User: The target is Cmr5, the CRISPR type III-B/RAMP module-associated protein.

Target sequence: MEILDMKCAEYGNKIVEEIGNASEKNKIESMITKALGVLQEDGVYAFALYTKSKSGDGGVEKITARVVHDKACKLLKDDKIELLPGSCNSFLDDLRSHLANDVDKLFLAKELLERTLVYARYHAKALNSVSHSGGV

Starting minibinder sequence: MTKKERRAFIEEIFNDLQNYADENFPNNKVIQKFLKDHRDALIKEGDIDKFNDFVDELFEVLKEEKKKQ

Structure prediction before any mutation:
Amino acid sequence: MEILDMKCAEYGNKIVEEIGNASEKNKIESMITKALGVLQEDGVYAFALYTKSKSGDGGVEKITARVVHDKACKLLKDDKIELLPGSCNSFLDDLRSHLANDVDKLFLAKELLERTLVYARYHAKALNSVSHSGGV
Amino acid sequence: MTKKERRAFIEEIFNDLQNYADENFPNNKVIQKFLKDHRDALIKEGDIDKFNDFVDELFEVLKEEKKKQ
Repeated sequence: MEILDMKCAEYGNKIVEEIGNASEKNKIESMITKALGVLQEDGVYAFALYTKSKSGDGGVEKITARVVHDKACKLLKDDKIELLPGSCNSFLDDLRSHLANDVDKLFLAKELLERTLVYARYHAKALNSVSHSGGV
Repeated sequence: MTKKERRAFIEEIFNDLQNYADENFPNNKVIQKFLKDHRDALIKEGDIDKFNDFVDELFEVLKEEKKKQ
């Protein structure tokens, strides 16, 4: 369990590192919170569909949705996780093909994604703290 | 993205949203009317910002309809 939690923390950090926009961190936090809400209420497939639907390049909210969608997929395909195969299929297709029939894997995927999003939100909150400290 | 590429993206995602609604809310007339009323305009306009707002509205409608089950 320690290595799975470390991976959730790693991917949570990677989400925020890739977005990297401290001036709009509230939009990053808001998008992550919306995605987490869908995950918690409606499950992994709905979460993947929601983040894909919100994805784009024109602004922090759309970029955050895209990065969350992509990193969530990569987490589940990570060598230490292996809940999805390392195939070239889309996240939505892989979820439909591989997790729909495995309740235990689906439950674990949901748990890991929830932790990852919580870590990502904490990292987003920290963006301005580093920028304003000046003494580090 | 070109306008053609934005329209294709919106249509692809709209089809996925439609399938999700059909599978998880079968025979729900509120959801089907909501989807039908917005599909053609959203795809034709190719406006990603308007589509993003629609997605948030749709998920609120889904949440409200789930409470009625």

Advisor: All structures and binding effects discussed here are computed predictions, not experimental measurements.

User: Does I13Q strengthen the binder's hold on the target?

Advisor: Yes, it is predicted to strengthen binding. Ile13, on the binder's first helix, rests against target Lys52 and Ser53, and glutamine keeps both neighbours. A polar amide may suit these polar residues better than a branched hydrocarbon does. This mutant becomes the current lead.

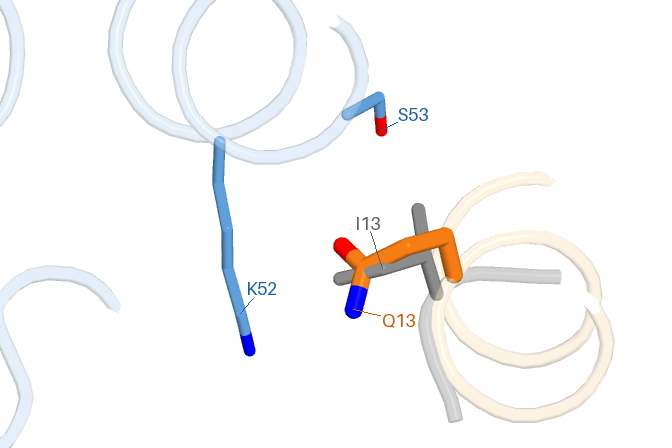
I13Q beside target Lys52 and Ser53, with the old side chain in gray, the new one in orange and target residues in blue. Each close-up shows one of several predicted models, with close polar atoms joined by dashes; the text goes by what most predictions agree on, which may be fewer bonds.

User: What's the likely effect of F59Y?

Advisor: Likely a large loss in binding. Phe59, on the binder's third helix, lies against Val38 and Tyr50, both in target helices. With tyrosine, the binder has no reliable predicted placement, so there are no new contacts to interpret. The extra hydroxyl may fit poorly in this hydrophobic patch. Phe59 stays.

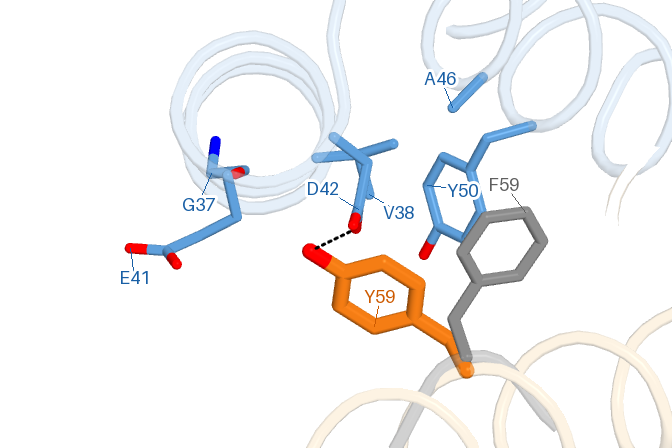
F59Y among target residues including Val38, Ala46 and Tyr50.

User: If the current lead acquires Q13R, which way does binding move?

Advisor: Sharply downward, most likely. Binder Gln13 sits against target Lys52 and Ser53, whereas the arginine mutant cannot be positioned with confidence. A long, positive side chain next to that lysine is a plausible cause. The current lead keeps Gln13.

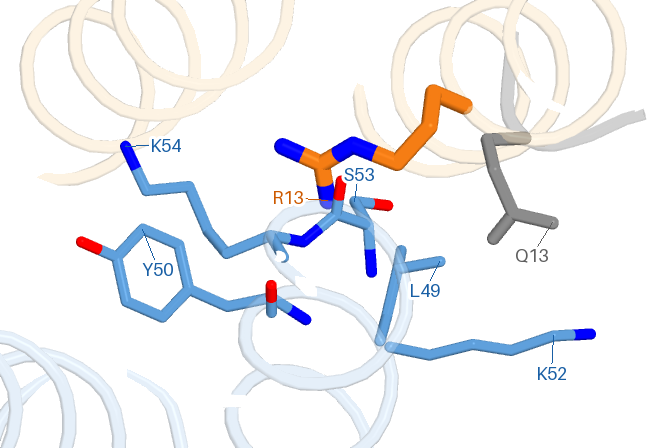
Q13R laid onto the earlier design's pose, near target Leu49, Lys52 and Ser53.

User: How would binding shift if the binder took on N19R?

Advisor: It would probably strengthen. Asn19, on the binder's first helix, has no consistent contact with the target, while arginine comes close to target Arg96. Like charges ordinarily repel, so this contact does not explain the gain. N19R joins I13Q in the current lead.

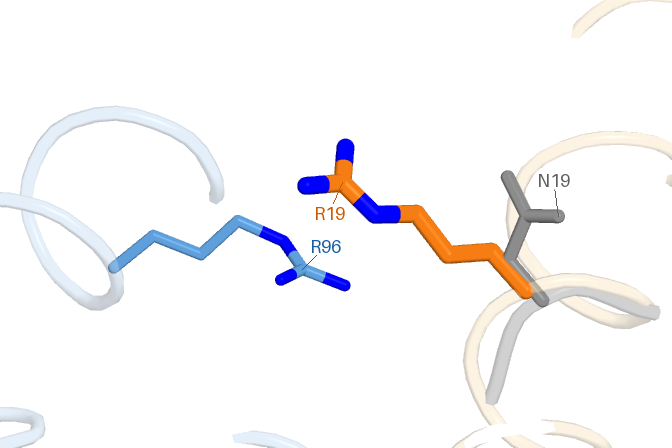
N19R and target Arg96.

User: Does Y20L do anything to binding at all?

Advisor: Yes, it greatly weakens predicted binding. Tyr20, on the binder's first helix, covers target Tyr45, Ala46 and Leu49. Leucine touches the same residues, but may fill this hydrophobic surface less well than a broad ring. Elsewhere, binder Asp16 picks up target Leu49, while binder Gln13 leaves target Lys52 and binder Lys66 loses its salt bridge to target Asp42. Tyr20 is retained.

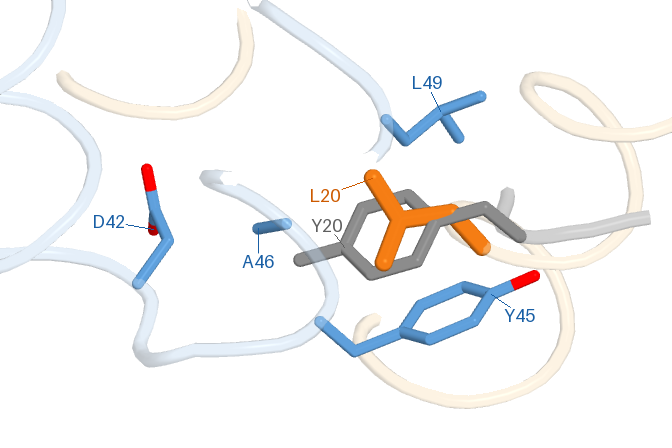
Y20L with target Asp42, Tyr45, Ala46 and Leu49.

User: True or false: relative to the current lead, Q13I would favor binding.

Advisor: False; it is expected to disfavor binding strongly. The restored isoleucine meets target Lys52 and Ser53 just as glutamine does, but binder Phe51 loses contact with that serine. The branched side chain may disturb how the binder settles here, so Gln13 remains.

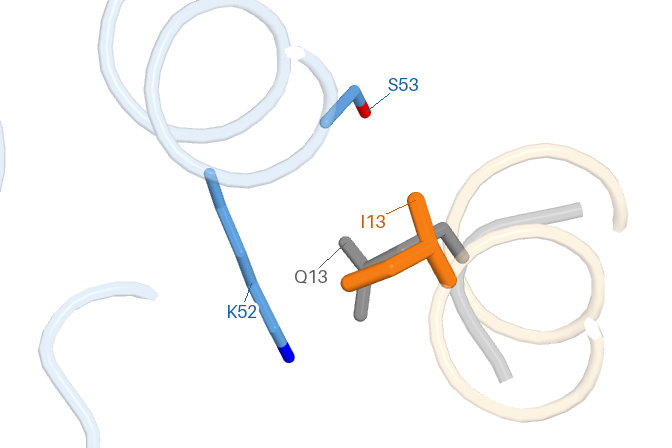
Q13I next to target Lys52 and Ser53.

User: Does N52S tighten the binder's grip?

Advisor: Yes, modelled binding gets stronger. Asn52, on the binder's third helix, makes a backbone hydrogen bond to target Lys54 and leans on target Lys54 and Lys62. Serine gives up that packing, keeps the backbone bond and adds a hydrogen bond to Lys54. Its short hydroxyl side chain seems well placed for this lysine. The current lead now carries I13Q, N19R and N52S.

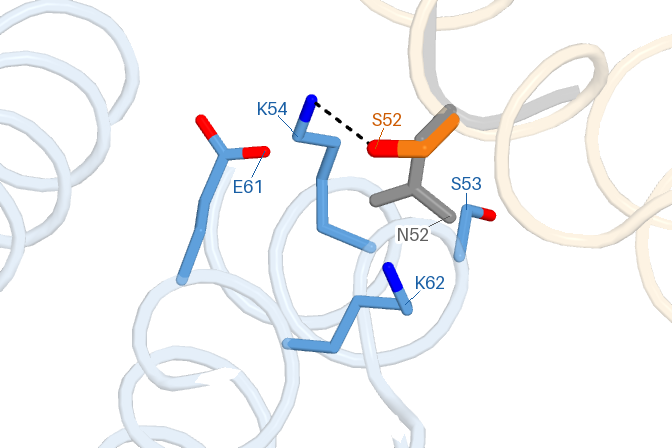
N52S with target Ser53, Lys54, Glu61 and Lys62.

User: What is F51V likely to do?

Advisor: It likely causes a large loss in binding. Phe51, on the binder's third helix, presses against target Ser53, and the valine mutant has no dependable bound arrangement. Valine may be too short to replace the ring, and it is also less suited to a helix. Phe51 stays.

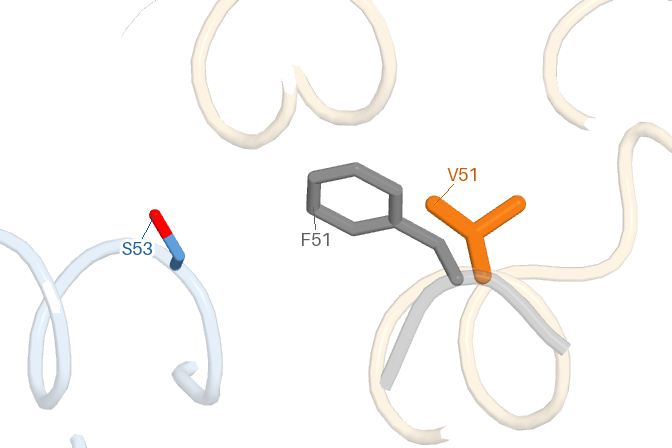
F51V laid onto the earlier design's pose, beside target Ser53.

User: Suppose the current lead acquires K66M. Which direction would binding move?

Advisor: Downward, most likely. Lys66, late in the binder's third helix, forms a hydrogen bond to the backbone of target Glu41 and a salt bridge with target Asp42. Methionine only grazes Asp42, and binder Gln13 loses a hydrogen bond that it makes to target Ser53 in the current lead. Methionine is similarly long but uncharged, which suggests that the amino group matters. Lys66 is kept.

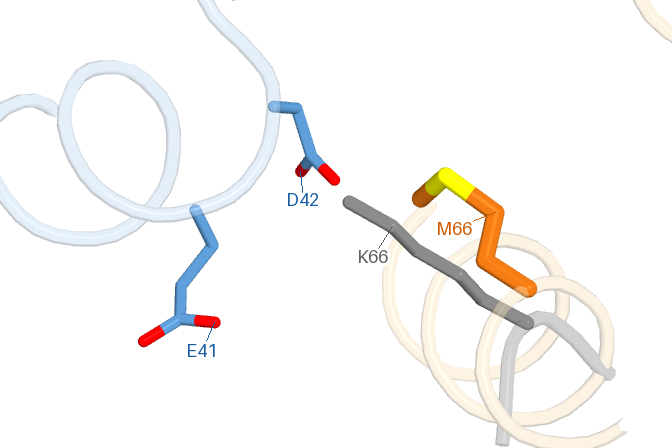
K66M beside target Glu41 and Asp42.

User: How would binding shift with F59Y, now that N19R and N52S are present?

Advisor: It would likely weaken a great deal again. Binder Phe59 still rests on target Val38 and Tyr50, and tyrosine again leaves the binder's placement uncertain. The intervening mutations do not appear to make the hydroxyl any more welcome, and the current lead is unchanged.

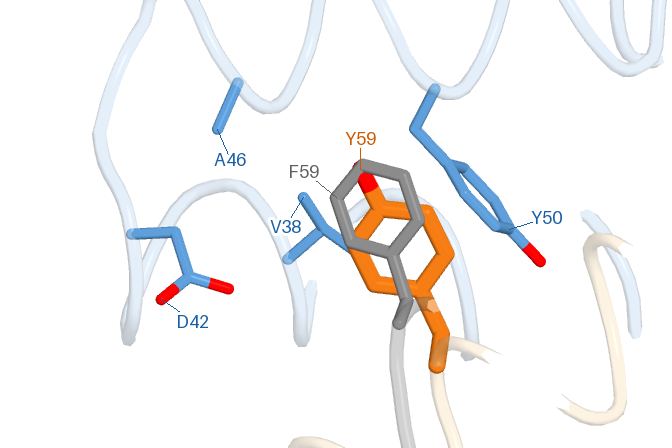
F59Y with target Val38, Asp42, Ala46 and Tyr50.

User: Does F9V make any difference to binding?

Advisor: Yes, it is predicted to weaken it. Phe9, on the binder's first helix, lies against target Lys52, while valine makes no lasting contact, probably for lack of reach. Binder Gln13 also trades its packing on target Lys52 and Ser53, and its bond to that serine, for a hydrogen bond to the lysine's backbone. Phe9 remains.

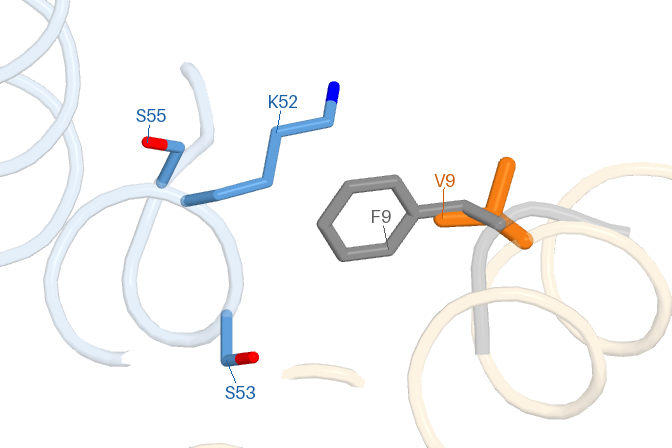
F9V near target Lys52, Ser53 and Ser55.

User: True or false: F9Y would improve on the current lead's binding.

Advisor: False; predicted binding falls. Binder Tyr9 replaces the packing against target Lys52 with hydrogen bonds to the backbones of that lysine and of Ser55, in a target loop. Meanwhile, binder Gln13 loses both its packing and its hydrogen bond with target Ser53. The new bonds apparently do not repay what is lost, so the mutation is dropped.

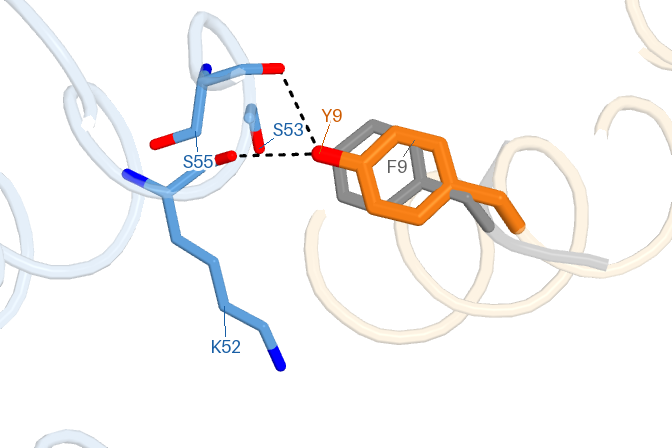
F9Y near target Lys52, Ser53 and Ser55.

User: Does S52D strengthen the hold on the target?

Advisor: No, computed binding gets much weaker. Binder Asp52 keeps the backbone bond to target Lys54 and touches that residue, but lacks serine's additional hydrogen bond. It gains a salt bridge with target Lys62 while also approaching target Glu61. Binder Asp56 stops packing against target Lys54, and binder Gln13 loses its bond to target Ser53. Repulsion from the glutamate and these lost contacts may outweigh the salt bridge. Ser52 stays.

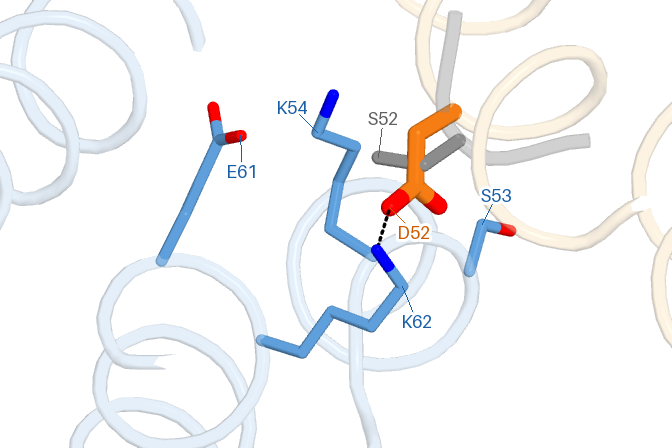
S52D among target Ser53, Lys54, Glu61 and Lys62.

User: What's the likely effect of F51Y?

Advisor: Likely a steep loss in binding. Binder Tyr51 meets target Ser53 as phenylalanine does, but binder Gln13 loses its packing and hydrogen bond there. Since both binder positions share this serine, the added hydroxyl may displace the glutamine. The current lead keeps Phe51.

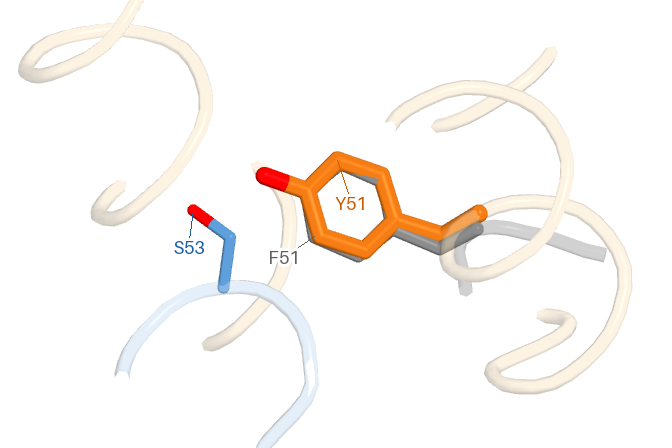
F51Y beside target Ser53.

User: If the current lead takes on F51R, where does binding go?

Advisor: Downward, most likely. Where binder Phe51 simply rests on target Ser53, arginine lies against target Ser53 and Lys54 and hydrogen-bonds to the backbones of target Ser53 and Ser55. Binder Glu12 and Asp16 also gain salt bridges to target Lys52. However, binder Gln13 swaps its packing on that lysine and its bond to Ser53 for a bond to the lysine's backbone, and binder Ser52 loses a hydrogen bond to target Lys54. The added polar contacts seem worth less than the arrangement they replace, so Phe51 stays.

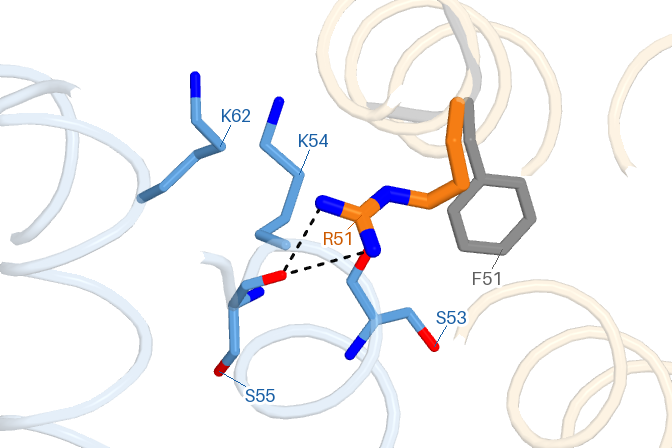
F51R with target Ser53, Lys54, Ser55 and Lys62.

User: How would binding respond to F59I?

Advisor: It would likely weaken severely. Binder Phe59 contacts target Val38 and Tyr50, but the isoleucine mutant gives no trustworthy model of the complex. Hydrophobicity alone seems insufficient, and the patch may need a flat, nonpolar ring. Phe59 is retained.

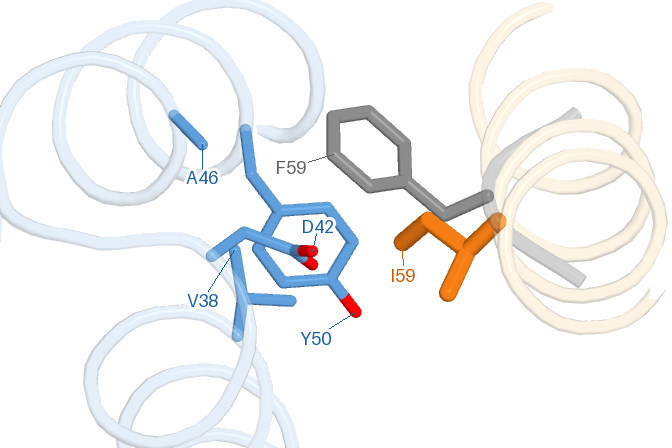
F59I laid onto the earlier design's pose, with target Val38, Asp42, Ala46 and Tyr50.

User: Does Q13M do anything to binding?

Advisor: Not really; it is predicted to be about neutral. Binder Met13 keeps glutamine's packing against target Lys52 and Ser53 but lacks its hydrogen bond to the serine. That bond therefore looks replaceable, and its loss in other mutants may be more a symptom than a cause. The current lead keeps Gln13.

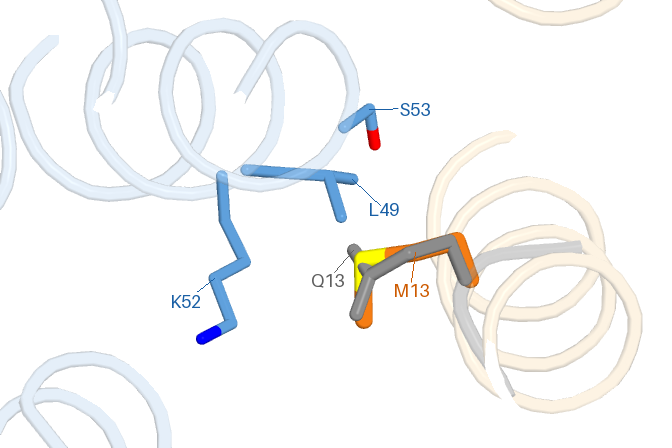
Q13M beside target Leu49, Lys52 and Ser53.

User: Which design comes out best overall?

Advisor: The mutant combining I13Q, N19R and N52S. It is predicted to bind far better than the starting design, and its interface is modelled with confidence.

Its sequence is: MTKKERRAFIEEQFNDLQRYADENFPNNKVIQKFLKDHRDALIKEGDIDKFSDFVDELFEVLKEEKKKQ

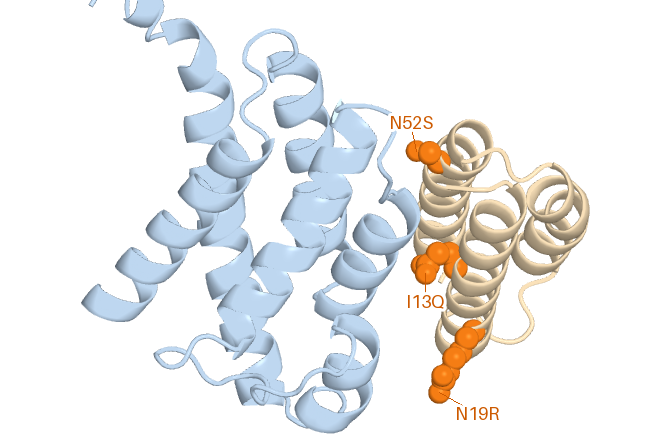
The whole final complex, with the target in pale blue, the binder in pale orange and the side chains changed by I13Q, N19R and N52S as orange spheres.

User: What does this target want from a binder?

Advisor: The predictions favor aromatic rings on the target's hydrophobic helical surface: binder Phe59 on target Val38 and Tyr50, and binder Tyr20 on target Tyr45, Ala46 and Leu49. Around target Lys52 and Ser53, they favor phenylalanine at binder positions 9 and 51, with a flexible, uncharged side chain such as glutamine or methionine at 13.

Among polar binder residues, they favor a small serine at 52 for target Lys54, lysine at 66 for target Glu41 and Asp42, and arginine at 19, for unclear reasons. In the final model, that arginine lies against target Arg96, which also forms a salt bridge with binder Glu23. Binder Leu17, Ile48 and Val55 add packing, and binder Asp49 and Asp56 pair with target lysines, though no mutant tests these positions.

The predictions argue against trading the binder's rings for smaller aliphatic side chains, and against tyrosine at 9, 51 or 59. They also disfavor arginine at 13 or 51, isoleucine at 13, aspartate at 52 and methionine at 66. On this surface, they generally favor preserving the existing fit over adding hydrogen bonds or salt bridges that disturb it.